# Minibinder mutations at a helical site of a DUF357 protein

A tyrosine stood out at the centre of the site, on a helix otherwise rich in glycine and alanine, offering both an aromatic face and a hydroxyl group. The target was a DUF357 domain-containing protein from a Thermoplasmata archaeon, and the binder was a 92-residue helical minibinder.

Target sequence: MELEKRVQKDIELFTKNCGEVEEGIVKSMARKYYEDALYYMEKKDYVTAFGCIAYAHGLIDAIRLQSGEKVAD

Starting binder: SKKYEELYSELKSSIIENYKNGDDQAIIDKVAEVTEEIKKLIEEDDDDDDDEAVKIADRMERFFKKDAKVNPFLAAIGFLRFFRAYFLGDDQ

In silico complex, binder last:
């Protein structure tokens, strides 16, 4: 799968995934990385965009792990 | 590949265990170790896509080092997701 398409899929998934966790500073950090991903997609820097969105998902996963929820693989 | 899957599982277990023990430095050290192993695996996989994989590994390392200053556990989970997403085919 082309890196651009992988990034776009994760960006779309983030909006669904993000809504399931409580607001807080870690969620705000994740949202900032999501916004950075959109910016770098526009710049066609797909490596940086991919890193931003993957990391944003990781921060959401960390919120769930700290609350005792199962972390998605 | 199977080597990436094994490395991923090892890292995930280490992050969780060291978080339970409150050992932030062990988390940081393990991520650094895994970063170097990923780079070695990229070199062993003599493929035309090496430049992209090298750039990805570099980004994973840079993002982790930045955010580990704030919260090593959160940074490590971000690194783990980044690793899974690229090297293991997260959408499978």
């Amino acid at each position: 799968m082309e890196l651009e398409k992988r990034v776009q899929k994760d960006i779309e998934l983030f909006t669904k995934n993000c809504g399931e966790v409580e607001e807080g500073i870690v969620k705000s950090m994740a949202r900032k990385y999501y916004e950075d991903a959109l910016y770098y997609m526009e710049k066609k820097d797909y490596v940086t965009a991919f890193g931003c969105i993957a990391y944003a998902h990781g921060l959401i996963d960390a919120i769930r792990l700290q609350s005792g929820e199962k972390v998605a693989d | 590949s199977k080597k990436y899957e094994e490395l991923y599982s090892e890292l995930k277990s280490s992050i969780i265990e060291n978080y339970k023990n409150g050992d932030d430095q062990a988390i940081i050290d393990k991520v650094a170790e895994v970063t170097e192993e990923i780079k070695k695996l990229i070199e062993e996989d003599d493929d035309d896509d090496d430049d992209e994989a090298v750039k990805i590994a570099d980004r994973m390392e840079r993002f982790f080092k930045k955010d580990a200053k704030v919260n090593p556990f959160l940074a490590a989970i971000g690194f783990l997701r980044f690793f899974r997403a690229y090297f293991l085919g997260d959408d499978q």

All structures and outcomes described here were computed, not measured.

At the start, binder F63 packed against that tyrosine, target Y55, while binder D67 hydrogen-bonded to it and to target Y33. Binder helices 3 and 4 supplied most of the interface. Each candidate was made from and compared with the parent, the best design up to that point. Mutations always refer to the binder.

## V70E and A85S

V70E with A85S was predicted to be harmless. Neither residue at position 70, in helix 3, touched the target steadily. In helix 4, serine preserved alanine's packing on target F50 and its hydrogen bond to target R6, which used the binder backbone. The parent was retained.

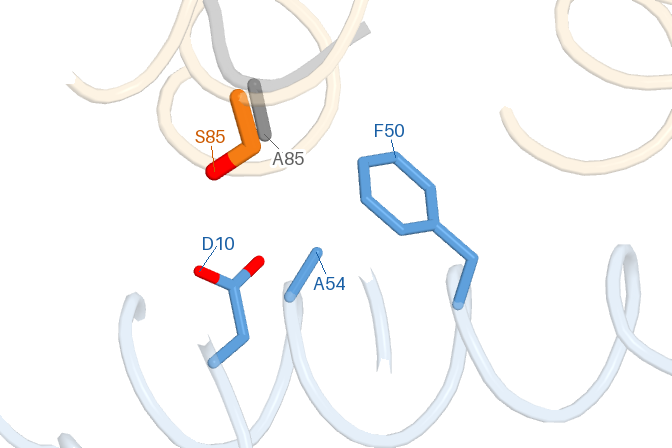
A85S near target D10, F50 and A54, with the old side chain in gray, the new one in orange and target residues in blue. In every panel, a dashed line is a polar contact in that particular model; a bond that most other predictions lack is treated as absent in the text.

## E43K and F82V

With E43K and F82V, the modelled interface improved greatly. Position 43, in helix 2, made no steady contact. In helix 4, F82 had lain against target F50, G51 and A54, whereas valine met A54 and Y55. A compact side chain may have let the helices settle together, although neither mutation was tested alone. This candidate became the parent.

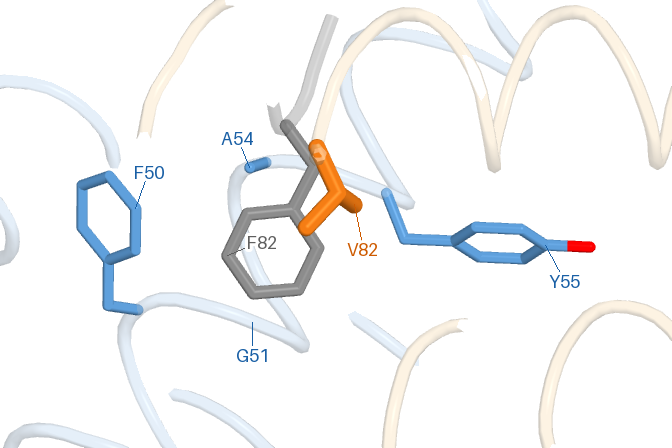
F82V with target F50, G51, A54 and Y55.

## F64L and D91E

Predicted binding was essentially unchanged by F64L and D91E. F64 in helix 3 had only grazed target Y55, and loop residue D91 had grazed target K9. Their replacements made no steady contact, so little was lost. Neither was kept.

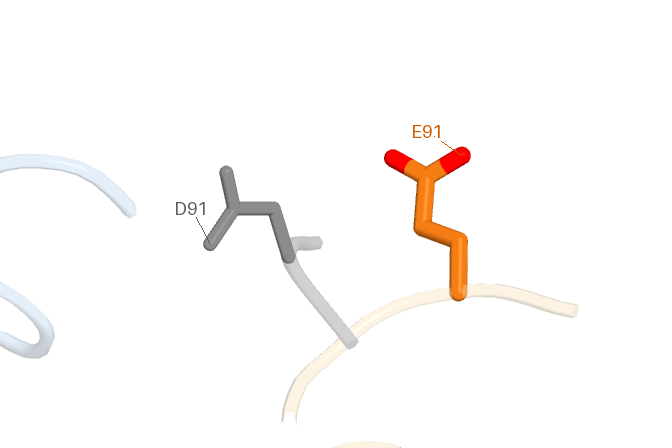
D91E, with the old binder laid onto the new pose and no target residue close enough to draw.

## R59E and V82K

The candidate carrying R59E and V82K was predicted to bind far worse and was discarded. It could not be placed reliably on the target. In the parent, R59 in helix 3 had rested on target T48, and V82 on target A54 and Y55. Burying a lysine there could have been costly, as could the charge reversal at 59.

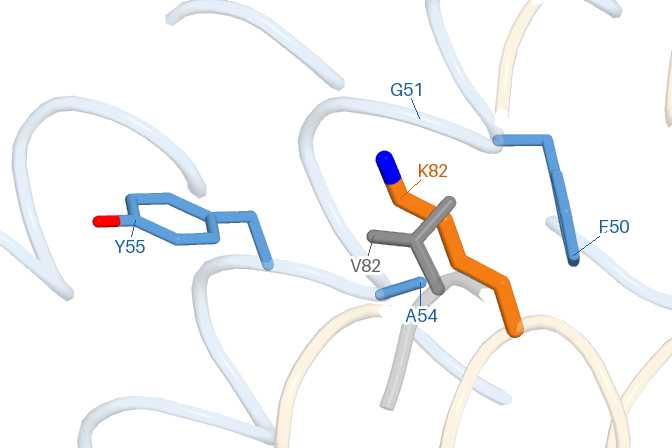
V82K with target F50, G51, A54 and Y55.

## G78A

G78A, in helix 4, left the modelled interface about as good as before. The added methyl group turned glancing contacts with target Y55, G58 and L59 into packing. However, binder F63 lost target G51 and binder I77 lost target G58, possibly offsetting the gain. Glycine stayed.

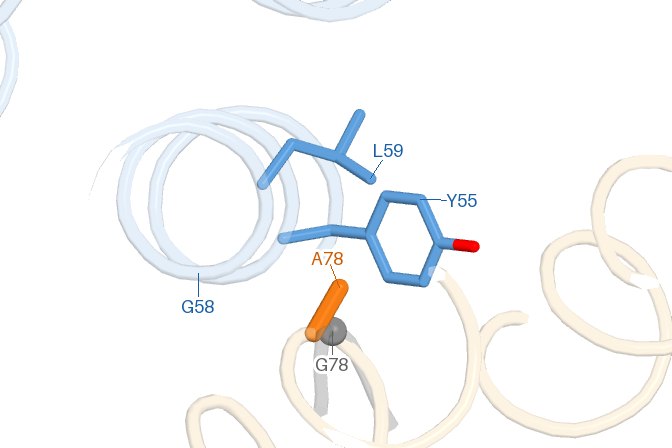
G78A with target Y55, G58 and L59.

## K55S

K55S, in helix 3, was predicted to be harmless. Lysine had formed a salt bridge with target D45, hydrogen-bonded to target T48 and packed on target V47. Serine merely brushed V47, suggesting that these interactions contributed little. The parent was unchanged.

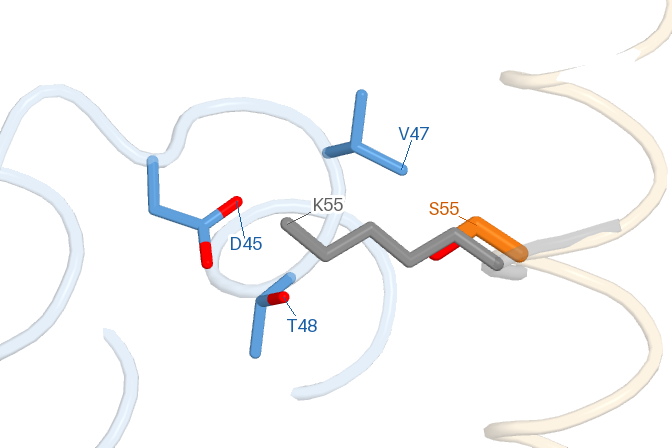
K55S with target D45, V47 and T48.

## F64Y and D91N

F64Y and D91N made no appreciable difference to predicted binding. The faint contacts with target Y55 and K9 again disappeared, consistent with both positions being peripheral in this parent. The pair was not adopted.

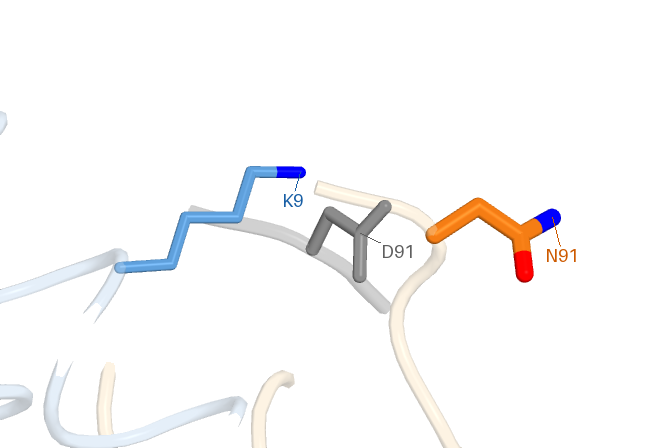
D91N with target K9.

## E52K and D67N

The modelled interface deteriorated sharply with E52K and D67N, both in helix 3. No dependable binding pose emerged. E52 had packed on target V47, while D67 had packed near target M29 and hydrogen-bonded to target Y33 and Y55. Asparagine is a weaker acceptor for tyrosine hydroxyls than aspartate, which may explain the loss, but the charge reversal at 52 could also have contributed. Both were dropped.

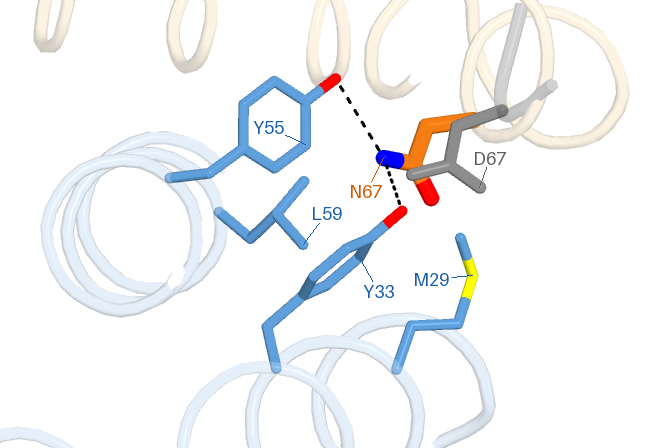
D67N with target M29, Y33, Y55 and L59.

## I56M and L74Y

Together, I56M and L74Y were predicted to be helpful. In helix 3, methionine kept isoleucine's contact with target V47 and exchanged target F50 for G51. In helix 4, tyrosine retained leucine's packing on target V26 and A62, reached I63 and Q66, and hydrogen-bonded to Q66. Either the flexible methionine or the larger ring could have improved the fit. This candidate became the parent.

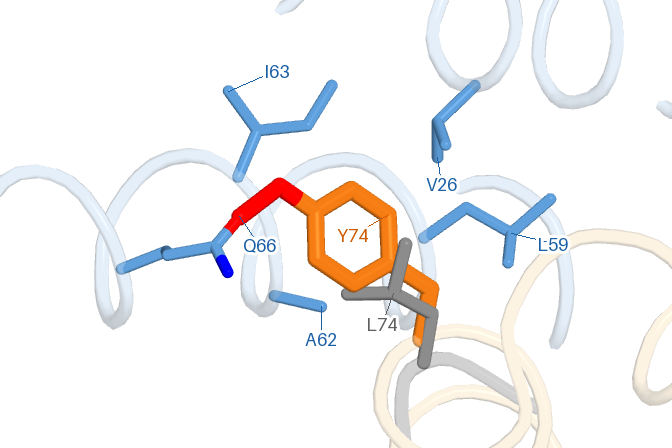
L74Y with target V26, L59, A62, I63 and Q66.

## F64R and G78F

F64R with G78F was predicted to be very harmful and was rejected. The complex had no convincing arrangement. F64 had scarcely met target Y55, and G78 had faced target Y55, G58 and L59 at close range. A gap that accepted alanine probably could not hold a phenyl ring, although arginine's effect was not separated.

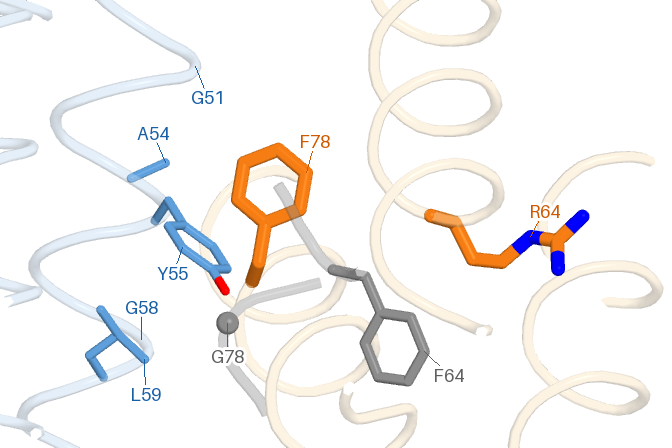
G78F and F64R with target G51, A54, Y55, G58 and L59.

## R59L and F63I

The R59L and F63I candidate was predicted to bind about as well as the parent. Leucine gave up the hydrogen bond to target T48 but packed on T48 and G51. Isoleucine, also in helix 3, kept target Y33 and Y55 while losing C52. Aliphatic packing apparently sufficed here, but the parent stood.

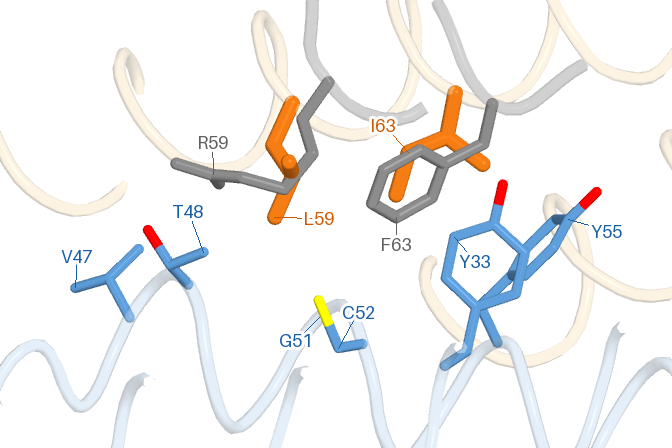
F63I and R59L with target Y33, V47, T48, G51, C52 and Y55.

## R59L and A85S

Pairing R59L with A85S was likewise predicted to be harmless. Leucine packed on target T48, and the hydrogen bond to that threonine now came from binder K55. S85 stayed against target F50 and added a backbone hydrogen bond to target R6. Neither mutation was carried forward.

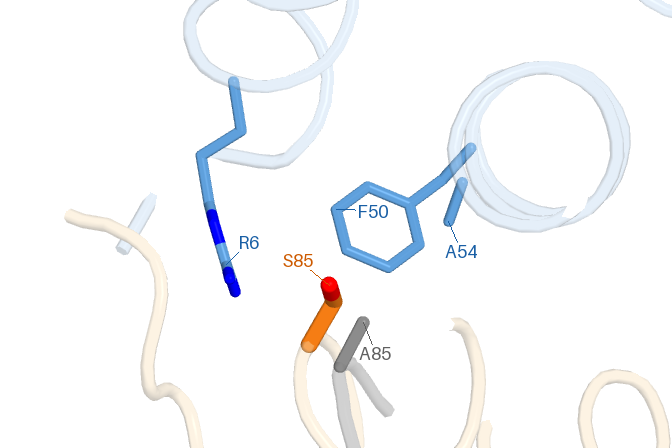
A85S with target R6, F50 and A54.

## F79L and R81K

The modelled interface held steady with F79L and R81K, both in helix 4. Leucine packed on target Y55, which phenylalanine had only skimmed. Lysine kept target H57 and G58, lost A54 and formed a salt bridge with D61. Binder R59 lost its hydrogen bond to target T48, so gains and losses may have balanced. The parent remained.

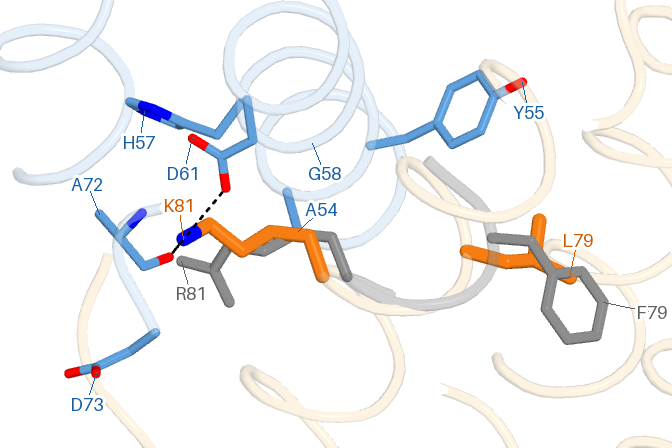
R81K and F79L with target A54, Y55, H57, G58 and D61.

## A85L and Y86S

A85L and Y86S yielded a candidate predicted to bind worse. Both helix 4 positions had packed on target F50. Leucine still did, but serine hardly reached it. Loss of aromatic packing was a plausible cause, as was crowding at 85. The pair was discarded.

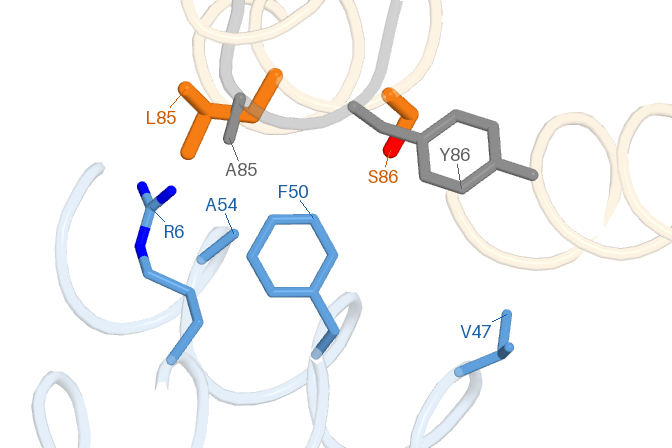
A85L and Y86S with target R6, V47, F50 and A54.

## R59H and D91N

R59H with D91N had a neutral predicted effect. Histidine reproduced arginine's packing and hydrogen bond at target T48. Asparagine gave up the salt bridge that D91 made with target R6 in this parent, suggesting that it was dispensable. Neither was retained.

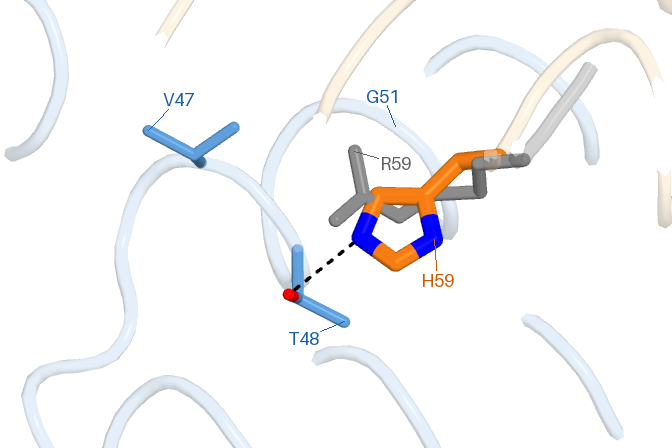
R59H with target V47, T48 and G51.

## V70E and R81K

Combining V70E with R81K improved the modelled interface. Glutamate lost valine's contact with target M29, while lysine again traded target A54 for a salt bridge with D61. That charge pairing may have helped, but each mutation had appeared in an earlier neutral pair, and the contacts did not explain the difference. This candidate became the parent.

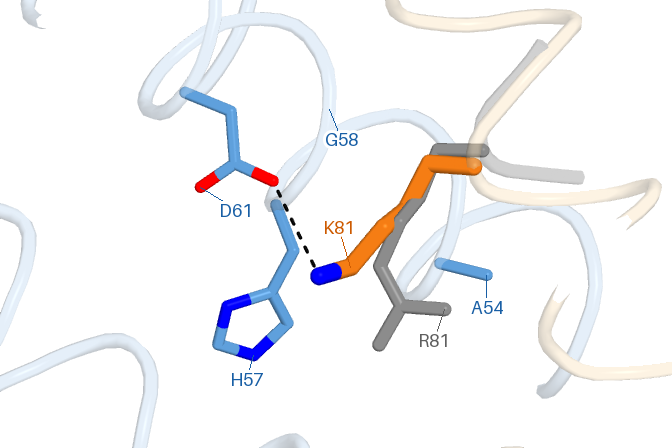
R81K with target A54, H57, G58 and D61.

## F63L and N71D

Predicted binding was far worse with F63L and N71D. Leucine kept target Y33 and Y55 but lost G51 and C52. In the loop after helix 3, aspartate lost asparagine's light contact with target V26 and M29. Isoleucine at 63 had been tolerated with similar contacts, so leucine's shape or the new charge beside a nonpolar patch may have been responsible. Both were rejected.

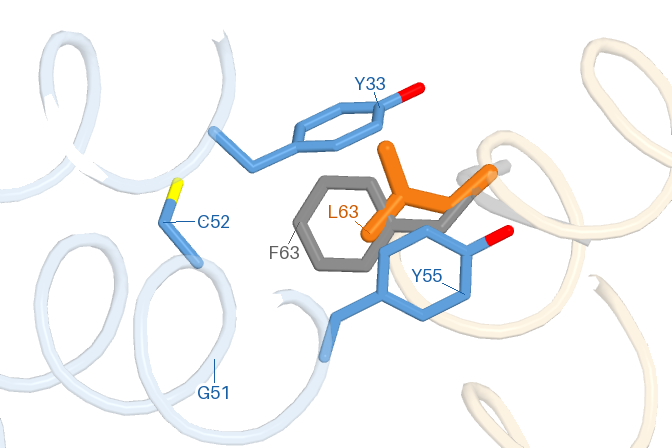
F63L with target Y33, G51, C52 and Y55.

## F79V and Y86L

F79V and Y86L caused a large deterioration of the modelled interface. Position 79 still only brushed target Y55, and L86 still packed on target F50, although binder M56 lost F50. These small shifts did not account for the result; altered packing within the binder was one possibility. The parent was kept.

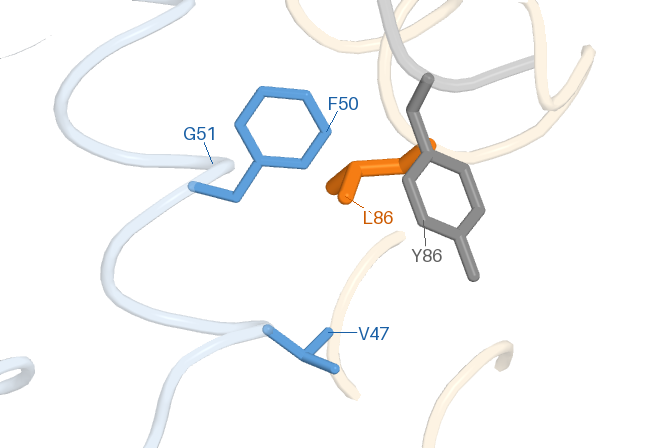
Y86L with target V47, F50 and G51.

## Y74A

Y74A was predicted to be helpful. Alanine kept only target V26, giving up A62, I63 and the hydrogen bond to Q66. Meanwhile, binder E70 gained packing on target I25 and M29, and binder D67 regained packing on target Y55. Removing the ring may have let these neighbours approach more closely, and the result cast doubt on tyrosine's role in the earlier I56M and L74Y gain. The mutation was kept.

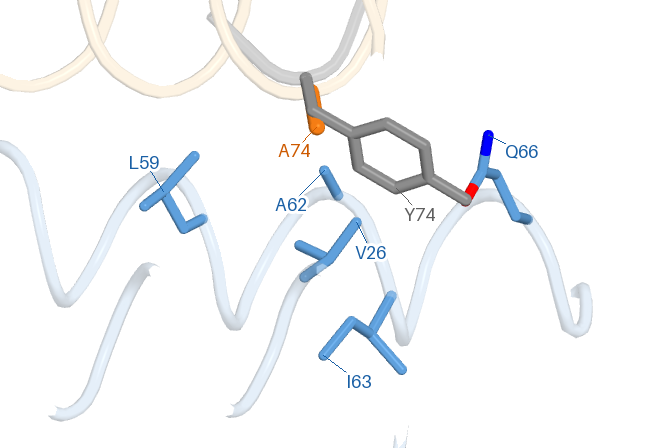
Y74A with target V26, L59, A62, I63 and Q66.

## Final design

The Y74A candidate was the best overall, with a confidently modelled interface and far better predicted binding than the start. It carried E43K, I56M, V70E, L74A, R81K and F82V.

Final binder: SKKYEELYSELKSSIIENYKNGDDQAIIDKVAEVTEEIKKLIKEDDDDDDDEAVKMADRMERFFKKDAKENPFAAAIGFLKVFRAYFLGDDQ

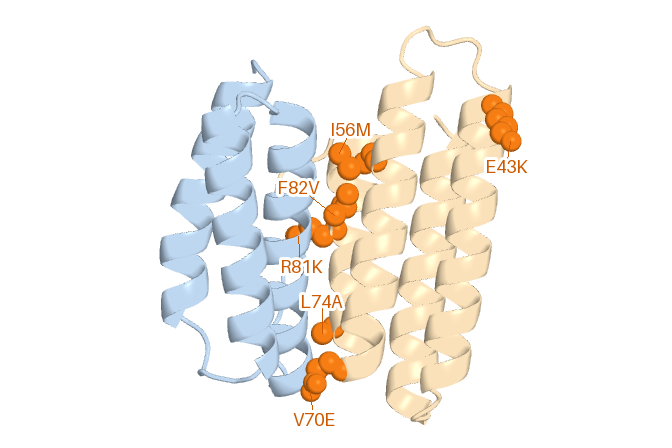
The final complex, with the target in pale blue, the binder in pale orange and side chains differing from the start as orange spheres.

## Side-chain preferences at this site

The predictions favored compact binder residues facing the target helix that bears Y55: valine at 82, glycine or alanine at 78, and alanine at 74. Around them, F63 (or isoleucine) covered target Y33 and Y55, and D67 accepted hydrogen bonds from both tyrosines. Nonpolar M56 lay against target V47, while F73 and I77 covered target A62 and L65. Near target F50, the models favored a small residue at 85 and tyrosine at 86. Lysine at 81 complemented target D61. Positions 55 and 91 were permissive, and 59 accepted arginine, histidine or leucine.

The predictions argued against a bulky ring at 78, lysine at 82, a negative charge at 59 or 71, and replacing D67 or Y86. Each warning came from a paired mutation, so the partner may have shared or borne the responsibility.